# Fitting a minibinder to a Pseudomonas CopG family regulator

The surface that this binder covers lies on a CopG family transcriptional regulator from Pseudomonas. It takes in a helix near the target's C-terminus, a proline-containing stretch that precedes it, and neighbouring strands, and it mixes nonpolar side chains with charged ones. The binder, a 68-residue miniprotein, meets it mainly with its second helix, its second and third strands, and the adjoining loops.

Target sequence: MAKEGSIPKKTETLTLRLDPKTKYAIELLARSQKRTLAGAIEWAVERSLSSQMVDTVHGEQPLKTVVDETWYPDDLVGVATLGAHAPHLLNHHESCLWAVIKNTPVLYTELRDAQGKLIYMHQWAQGIIIARDLILEAGIVLSATGELEPIPAKKILELAGEDESFLTKILEEARQAVVPHGTK

Starting binder sequence: MTTVKIDEEELSKLSPEDRKKVLKIAEIAKELAEAAEKRGLNVEIYLYFRPDGDGSPSIDVFYKVIID

Structure prediction before any mutation:
């Protein structure tokens, strides 16, 4: 049963250095709309998302689609999802983390046909969350040395309370996705 | 070319129970490779086995689509 009254929102602080004219413009926008400064910024960003087109693995899409499909409360799950969707939008640090996740098949696996069409994709969000420290450590090593240190699937499976049957499930799902419709 | 790669020497070092787990995974990987080949995909599947500190195998499965 929903509780009446205000529910606290989780917010984050962003500190910016802006061109003075741009700061003035944001202030006037907020006043004209009777919003807080933050509210005006959020409104302006929302309006831009639909008109800003970006390239993705699915073709050109509005940035709003990318944000809606790739934002997650866990930032590493978000990195993996954005990396799979539009890797050029990752920064350098995120690209190292994505490279680690992408090369850890228990966490992420995909099959594509010769035309690049996705046939099968496995992304284990809970595994990424559980393996956070392992992923971050491997990302640091990759960034510092250029070498990708493999994360053994067994380490992640043990942390998650899973066994080798998890690997069997992933392979069987991939096999079913490759088989034409009507043979299941 | 679609392949499943398995190290028979390392496989022979496993207990009978662990060997069955690896062979079941390998069997399913071979079925995936066969299905992929029929669809014109080149998939390399690598099964790596190594002893853990407790004697059980660490099994890692990697696969990629190879496009020539």

The structures and outcomes described here are computed predictions, plausible but untested by experiment. Each design makes one swap in the parent sequence, meaning the best sequence so far, and is compared with it. Residues cited with numbers above 100 belong to the target, and the rest to the binder.

## 1. A to E at position 36

Following the swap of A to E at position 36, the binder is predicted to bind the target far more weakly. A36, in the second helix, only grazes the target's V178, and the glutamate variant has no reliable bound pose. A longer, charged side chain probably finds too little room or water beside this nonpolar residue. Alanine stays.

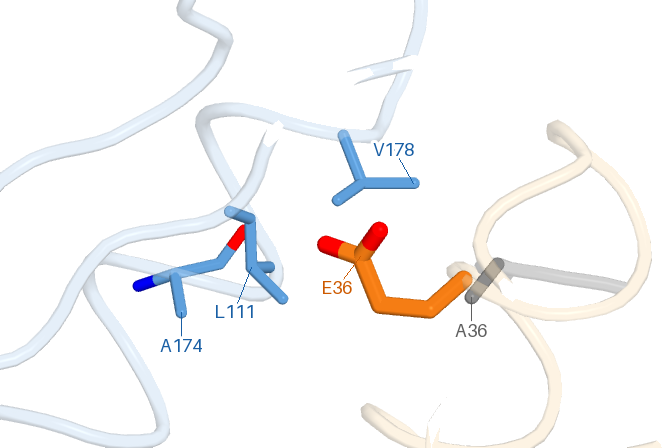
A to E at position 36, laid onto the parent's pose, with the old side chain gray, the new one orange, and target residues L111, A174 and V178 blue. The close-ups each come from a single predicted structure, whose polar contacts are dashed; the text goes by what most predictions agree on, which may be fewer bonds.

## 2. A to M at position 35

When A to M at position 35 is introduced, the modelled complex is weaker. A35, also in the second helix, rests against the target's V178. With methionine, the binder cannot be placed with confidence. Both side chains are nonpolar, so size is the likelier difficulty, and the swap is dropped.

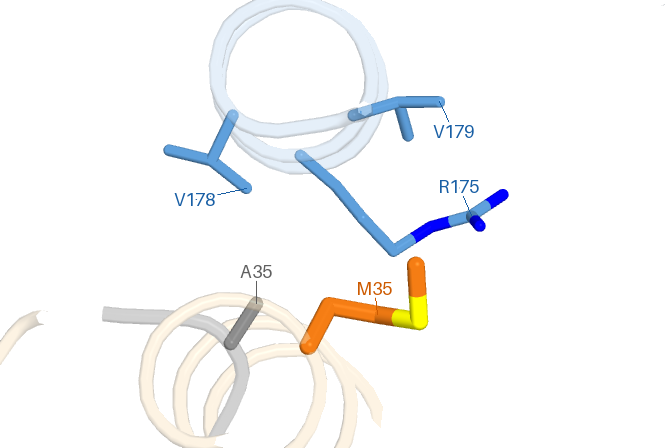
A to M at position 35, with target residues R175, V178 and V179.

## 3. R to L at position 39

For the variant with R to L at position 39, the predicted affinity declines. From the end of the second helix, R39 lies against the target's I119 and V178 and hydrogen-bonds to the backbone of A177 and V178. The variant's pose is uncertain, but a leucine side chain cannot donate those bonds, which may explain the loss. Arginine is retained.

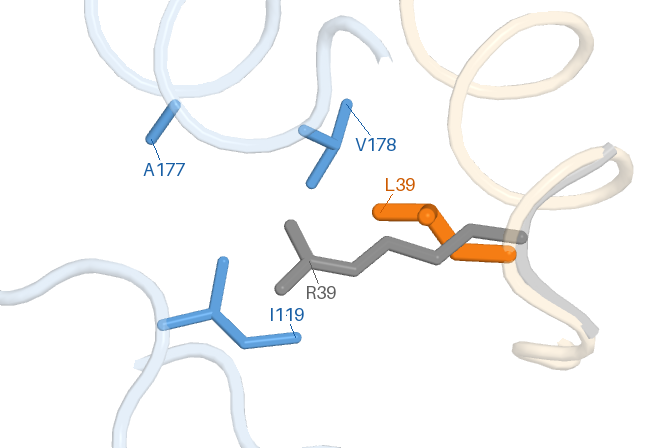
R to L at position 39, with target residues I119, A177 and V178.

## 4. L to Q at position 41

The binder is altered by L to Q at position 41, and its predicted grip on the target loosens. L41, in the loop after the second helix, leans on the target's D113 and I119. No dependable pose emerges for the variant. Glutamine's polar amide is presumably a poorer partner for I119, and the parent sequence stands.

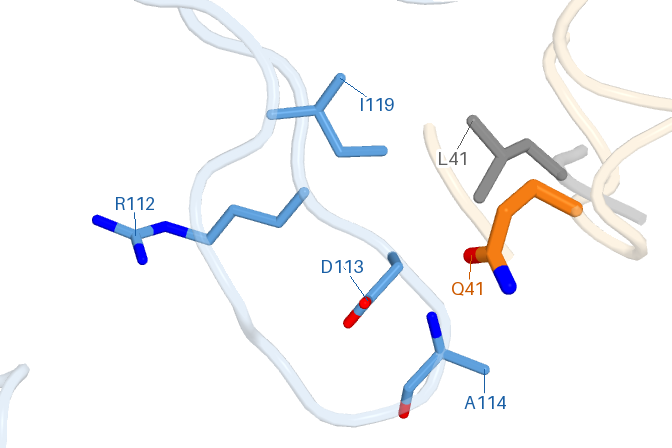
L to Q at position 41, with target residues R112, D113, A114 and I119.

## 5. R to M at position 50

Following R to M at position 50, the binder is expected to bind about as strongly as before. Either side chain reaches from the second strand to the target's P152, suggesting that a long, flexible chain serves here with or without a charge. Elsewhere, the binder's I25 gains packing against E164 and its Y63 a hydrogen bond to T109, with no clear net benefit. The swap is not carried forward.

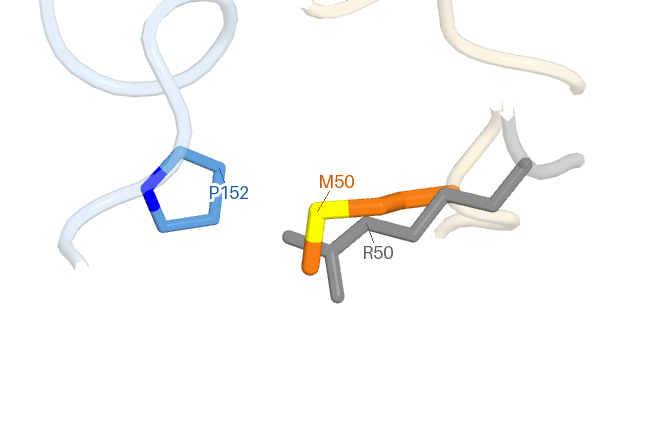
R to M at position 50, with target residue P152.

## 6. L to I at position 32

When L to I at position 32 is introduced, the computed complex is much weaker. L32 extends from the second helix onto the target's A174 and R175, whereas the variant finds no convincing placement. The two side chains are isomers, which points to shape. Isoleucine branches next to the backbone, where it may crowd the meeting of the helices, and it is less suited to a helix in general. Leucine stays.

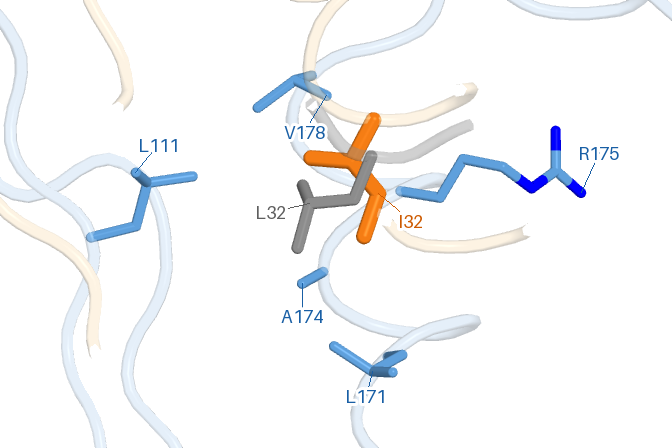
L to I at position 32, with target residues L111, L171, A174, R175 and V178.

## 7. K to E at position 21

For the variant with K to E at position 21, the computed affinity falls. K21, early in the second helix, makes only glancing contact with the target's E164. The variant's bound geometry is unresolved, but reversing the charge plausibly turns a mild attraction into repulsion, since charges act without close packing. Lysine is kept.

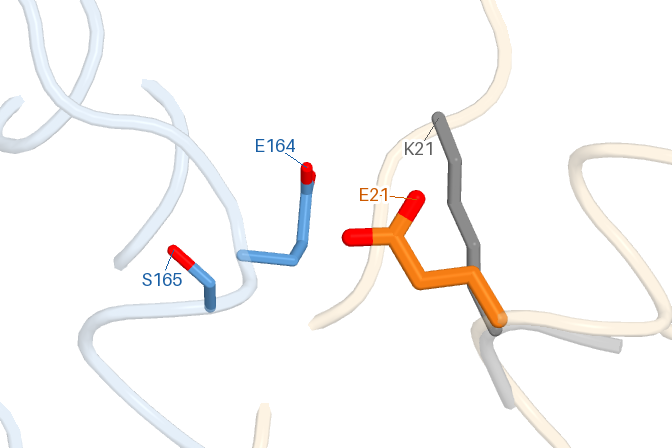
K to E at position 21, with target residues E164 and S165.

## 8. L to E at position 41

The binder is altered by L to E at position 41. Its modelled grip is thereby greatly loosened. Leucine's contacts with the target's D113 and I119 give way to an uncertain pose, as they do with glutamine. Glutamate also brings a negative charge toward D113, a likely reason that it fares worse than the neutral amide. The parent sequence is unchanged.

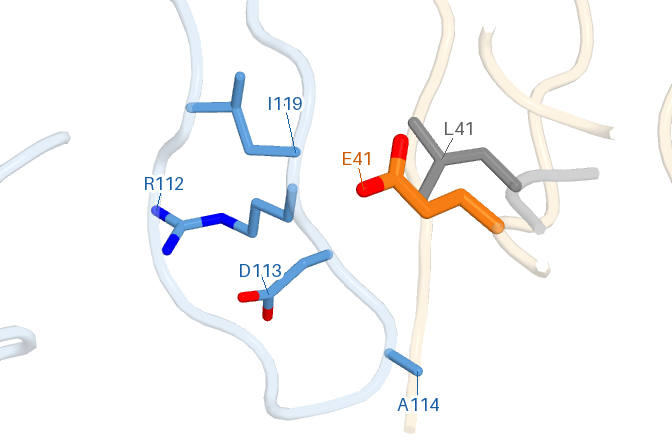
L to E at position 41, with target residues R112, D113, A114 and I119.

## 9. I to W at position 25

Following I to W at position 25, predicted binding is far weaker. I25, in the second helix, brushes E164, T168 and L171 on the target's helix. Light contact need not mean spare room: the tryptophan variant cannot be positioned reliably, perhaps because its broad, rigid ring holds the helices apart. The swap is discarded.

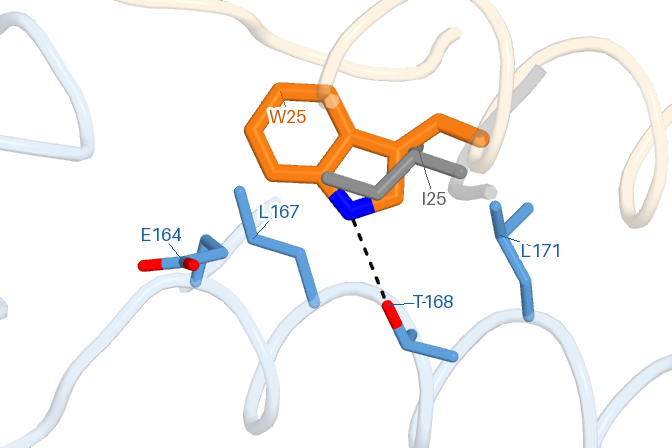
I to W at position 25, with target residues E164, L167, T168 and L171.

## 10. A to I at position 35

When A to I at position 35 is introduced, the predicted complex is much weaker. Alanine fits against the target's V178, while isoleucine leaves the binding mode in doubt. Together with the methionine result, this suggests a tight space in which a stiff, branched side chain is even harder to accommodate than a flexible one. Alanine remains.

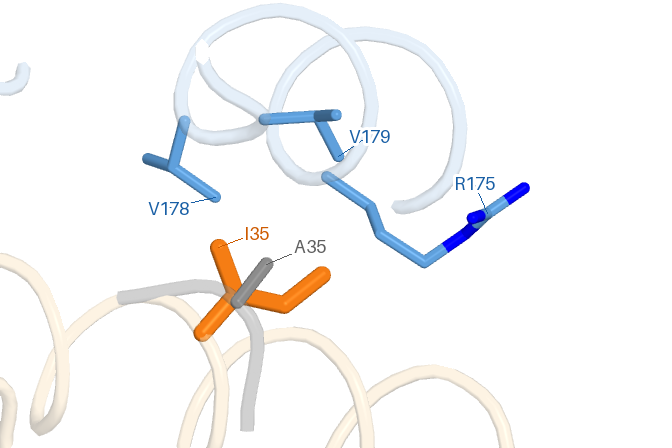
A to I at position 35, with target residues R175, V178 and V179.

## 11. V to L at position 43

For the variant with V to L at position 43, the predicted affinity improves. This second-strand residue only skims the target's L111, both before and after the swap, so the contacts do not explain the gain. The longer side chain may fill space within the binder or at the interface a little better. L43 joins the parent sequence.

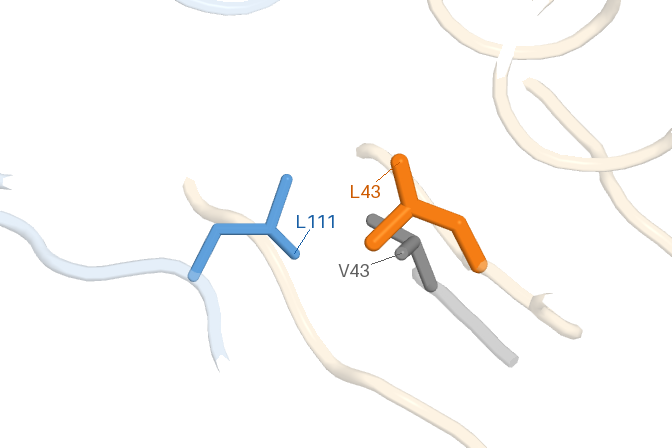
V to L at position 43, with target residue L111.

## 12. I to V at position 25

The binder is altered by I to V at position 25, and its predicted grip stays much as it was. Isoleucine lightly touches the target's E164, L167, T168 and L171, while valine settles against E164 and T168. The binder's I28 also gains packing with E172, and its Y63 with L111. The site appears to tolerate a smaller residue much better than tryptophan, but without a clear advantage for valine, I25 stays.

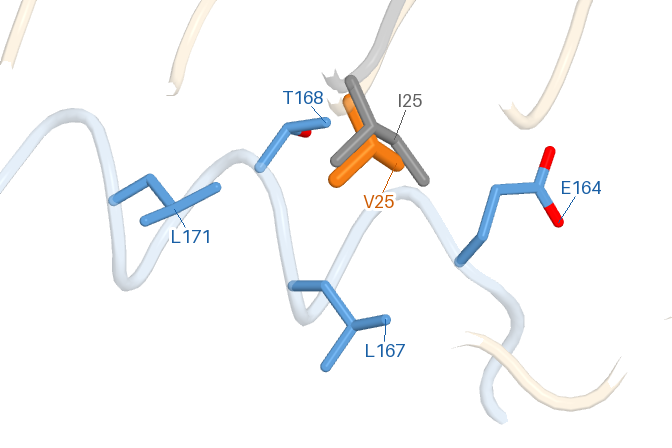
I to V at position 25, with target residues E164, L167, T168 and L171.

## 13. R to L at position 39, alongside L43

Following R to L at position 39, now in the parent sequence carrying L43, the binder is expected to bind far more weakly. Arginine again covers the target's I119 and V178 and bonds to the backbone of A177 and V178, and the leucine variant again lacks a trustworthy pose. A loss in both backgrounds supports the inference that arginine's reach and hydrogen bonds matter. R39 is kept.

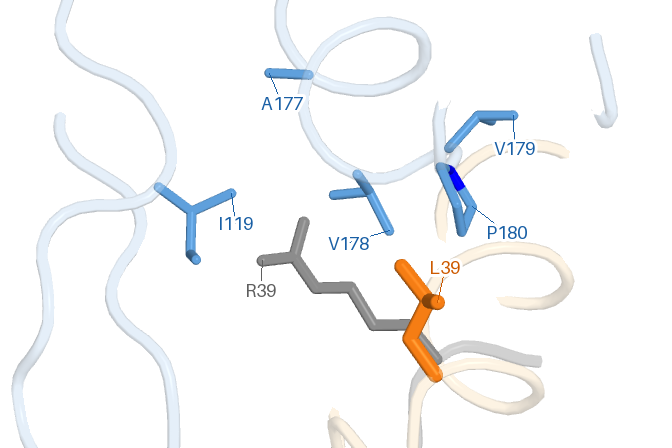
R to L at position 39, with target residues I119, A177, V178, V179 and P180.

## 14. V to Q at position 65

When V to Q at position 65 is introduced, the modelled complex is tighter. V65, in the third strand, scarcely reaches the target's L111 and R112. Glutamine lies against R112 and hydrogen-bonds to its backbone, a bond that valine's side chain cannot make and a plausible source of the gain. Elsewhere, the binder's R50 gains packing with P152 and its I67 with G116, while its L41 loses packing with I119. Q65 is carried forward with L43.

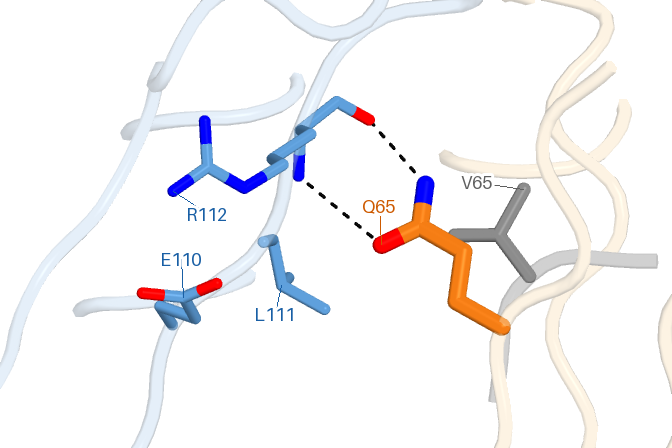
V to Q at position 65, with target residues E110, L111 and R112.

## 15. L to F at position 32

For the variant with L to F at position 32, the expected affinity declines. Phenylalanine keeps leucine's contacts with the target's A174 and R175 and adds L111 and L171. The binder's Y63 gains a hydrogen bond to T109 and packing with L111, but both A29 and Y63 lose their packing against L171, and F62 loses its packing against P150. The ring seems to win its contacts at its neighbours' expense. As with isoleucine, leucine appears the better shape, and it stays.

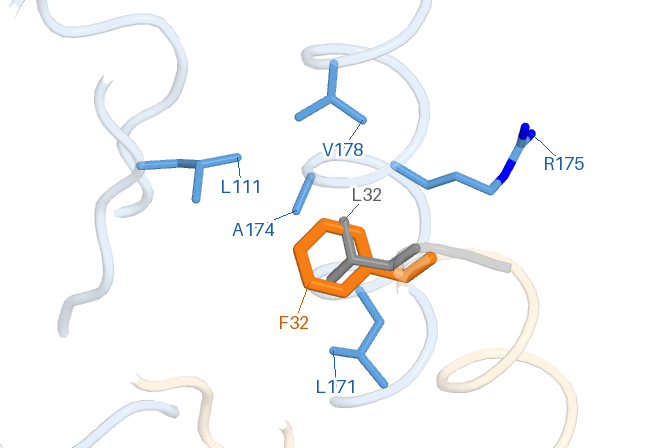
L to F at position 32, with target residues L111, L171, A174, R175 and V178.

## 16. I to V at position 28

The binder is altered by I to V at position 28. Its predicted grip is thereby tightened. I28, in the second helix, presses on the target's T168, L171 and E172, and valine keeps only T168 and L171. Withdrawing a nonpolar group from the charged E172 may let the helices sit together more comfortably, though the contacts alone do not settle the cause. V28 enters the parent sequence.

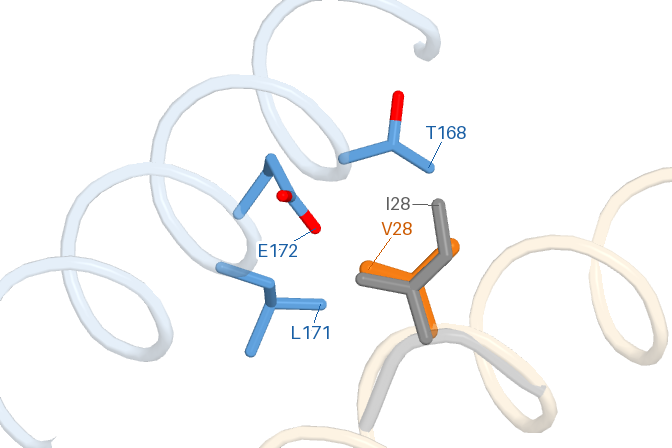
I to V at position 28, with target residues T168, L171 and E172.

## The resulting binder

The best design combines I to V at position 28, V to L at position 43 and V to Q at position 65. It is predicted to bind far better than the starting sequence, and its interface is modelled with confidence.

Final binder sequence: MTTVKIDEEELSKLSPEDRKKVLKIAEVAKELAEAAEKRGLNLEIYLYFRPDGDGSPSIDVFYKQIID

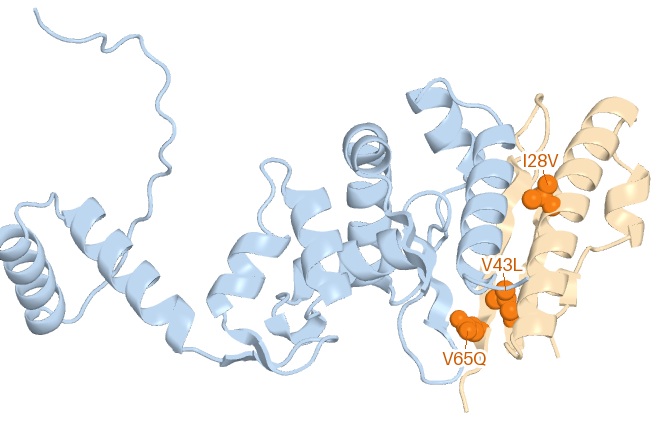
The whole final complex, with the target pale blue, the binder pale orange, and the swapped side chains V28, L43 and Q65 as orange spheres.

## What this target wants from a binder

Along the target's helix, the predictions favor compact aliphatic side chains. The binder's I25, V28 and A29 cover the stretch from E164 to L171, with valine about as good as isoleucine at position 25. Leucine is preferred at position 32, against A174 and R175, and alanine at positions 35 and 36, near V178. Toward the target's strands, leucine is favored at positions 41 and 43.

Long polar side chains are favored where they reach the target's backbone, as R39 does at A177 and V178 and Q65 does at R112. The modelled interface also rests on binder positions not varied here: D52 forms a salt bridge with K154, S58 and D60 hydrogen-bond to the backbone around A153, and I59, V61, F62 and Y63 cover nonpolar surface that includes P105, L167 and L171.

The predictions argue against added bulk at positions 25 and 35, isoleucine or phenylalanine at 32, leucine at 39, glutamine at 41, and glutamate at 21, 36 or 41. On this surface they favor a side chain that fits its space over one that simply touches more of the target.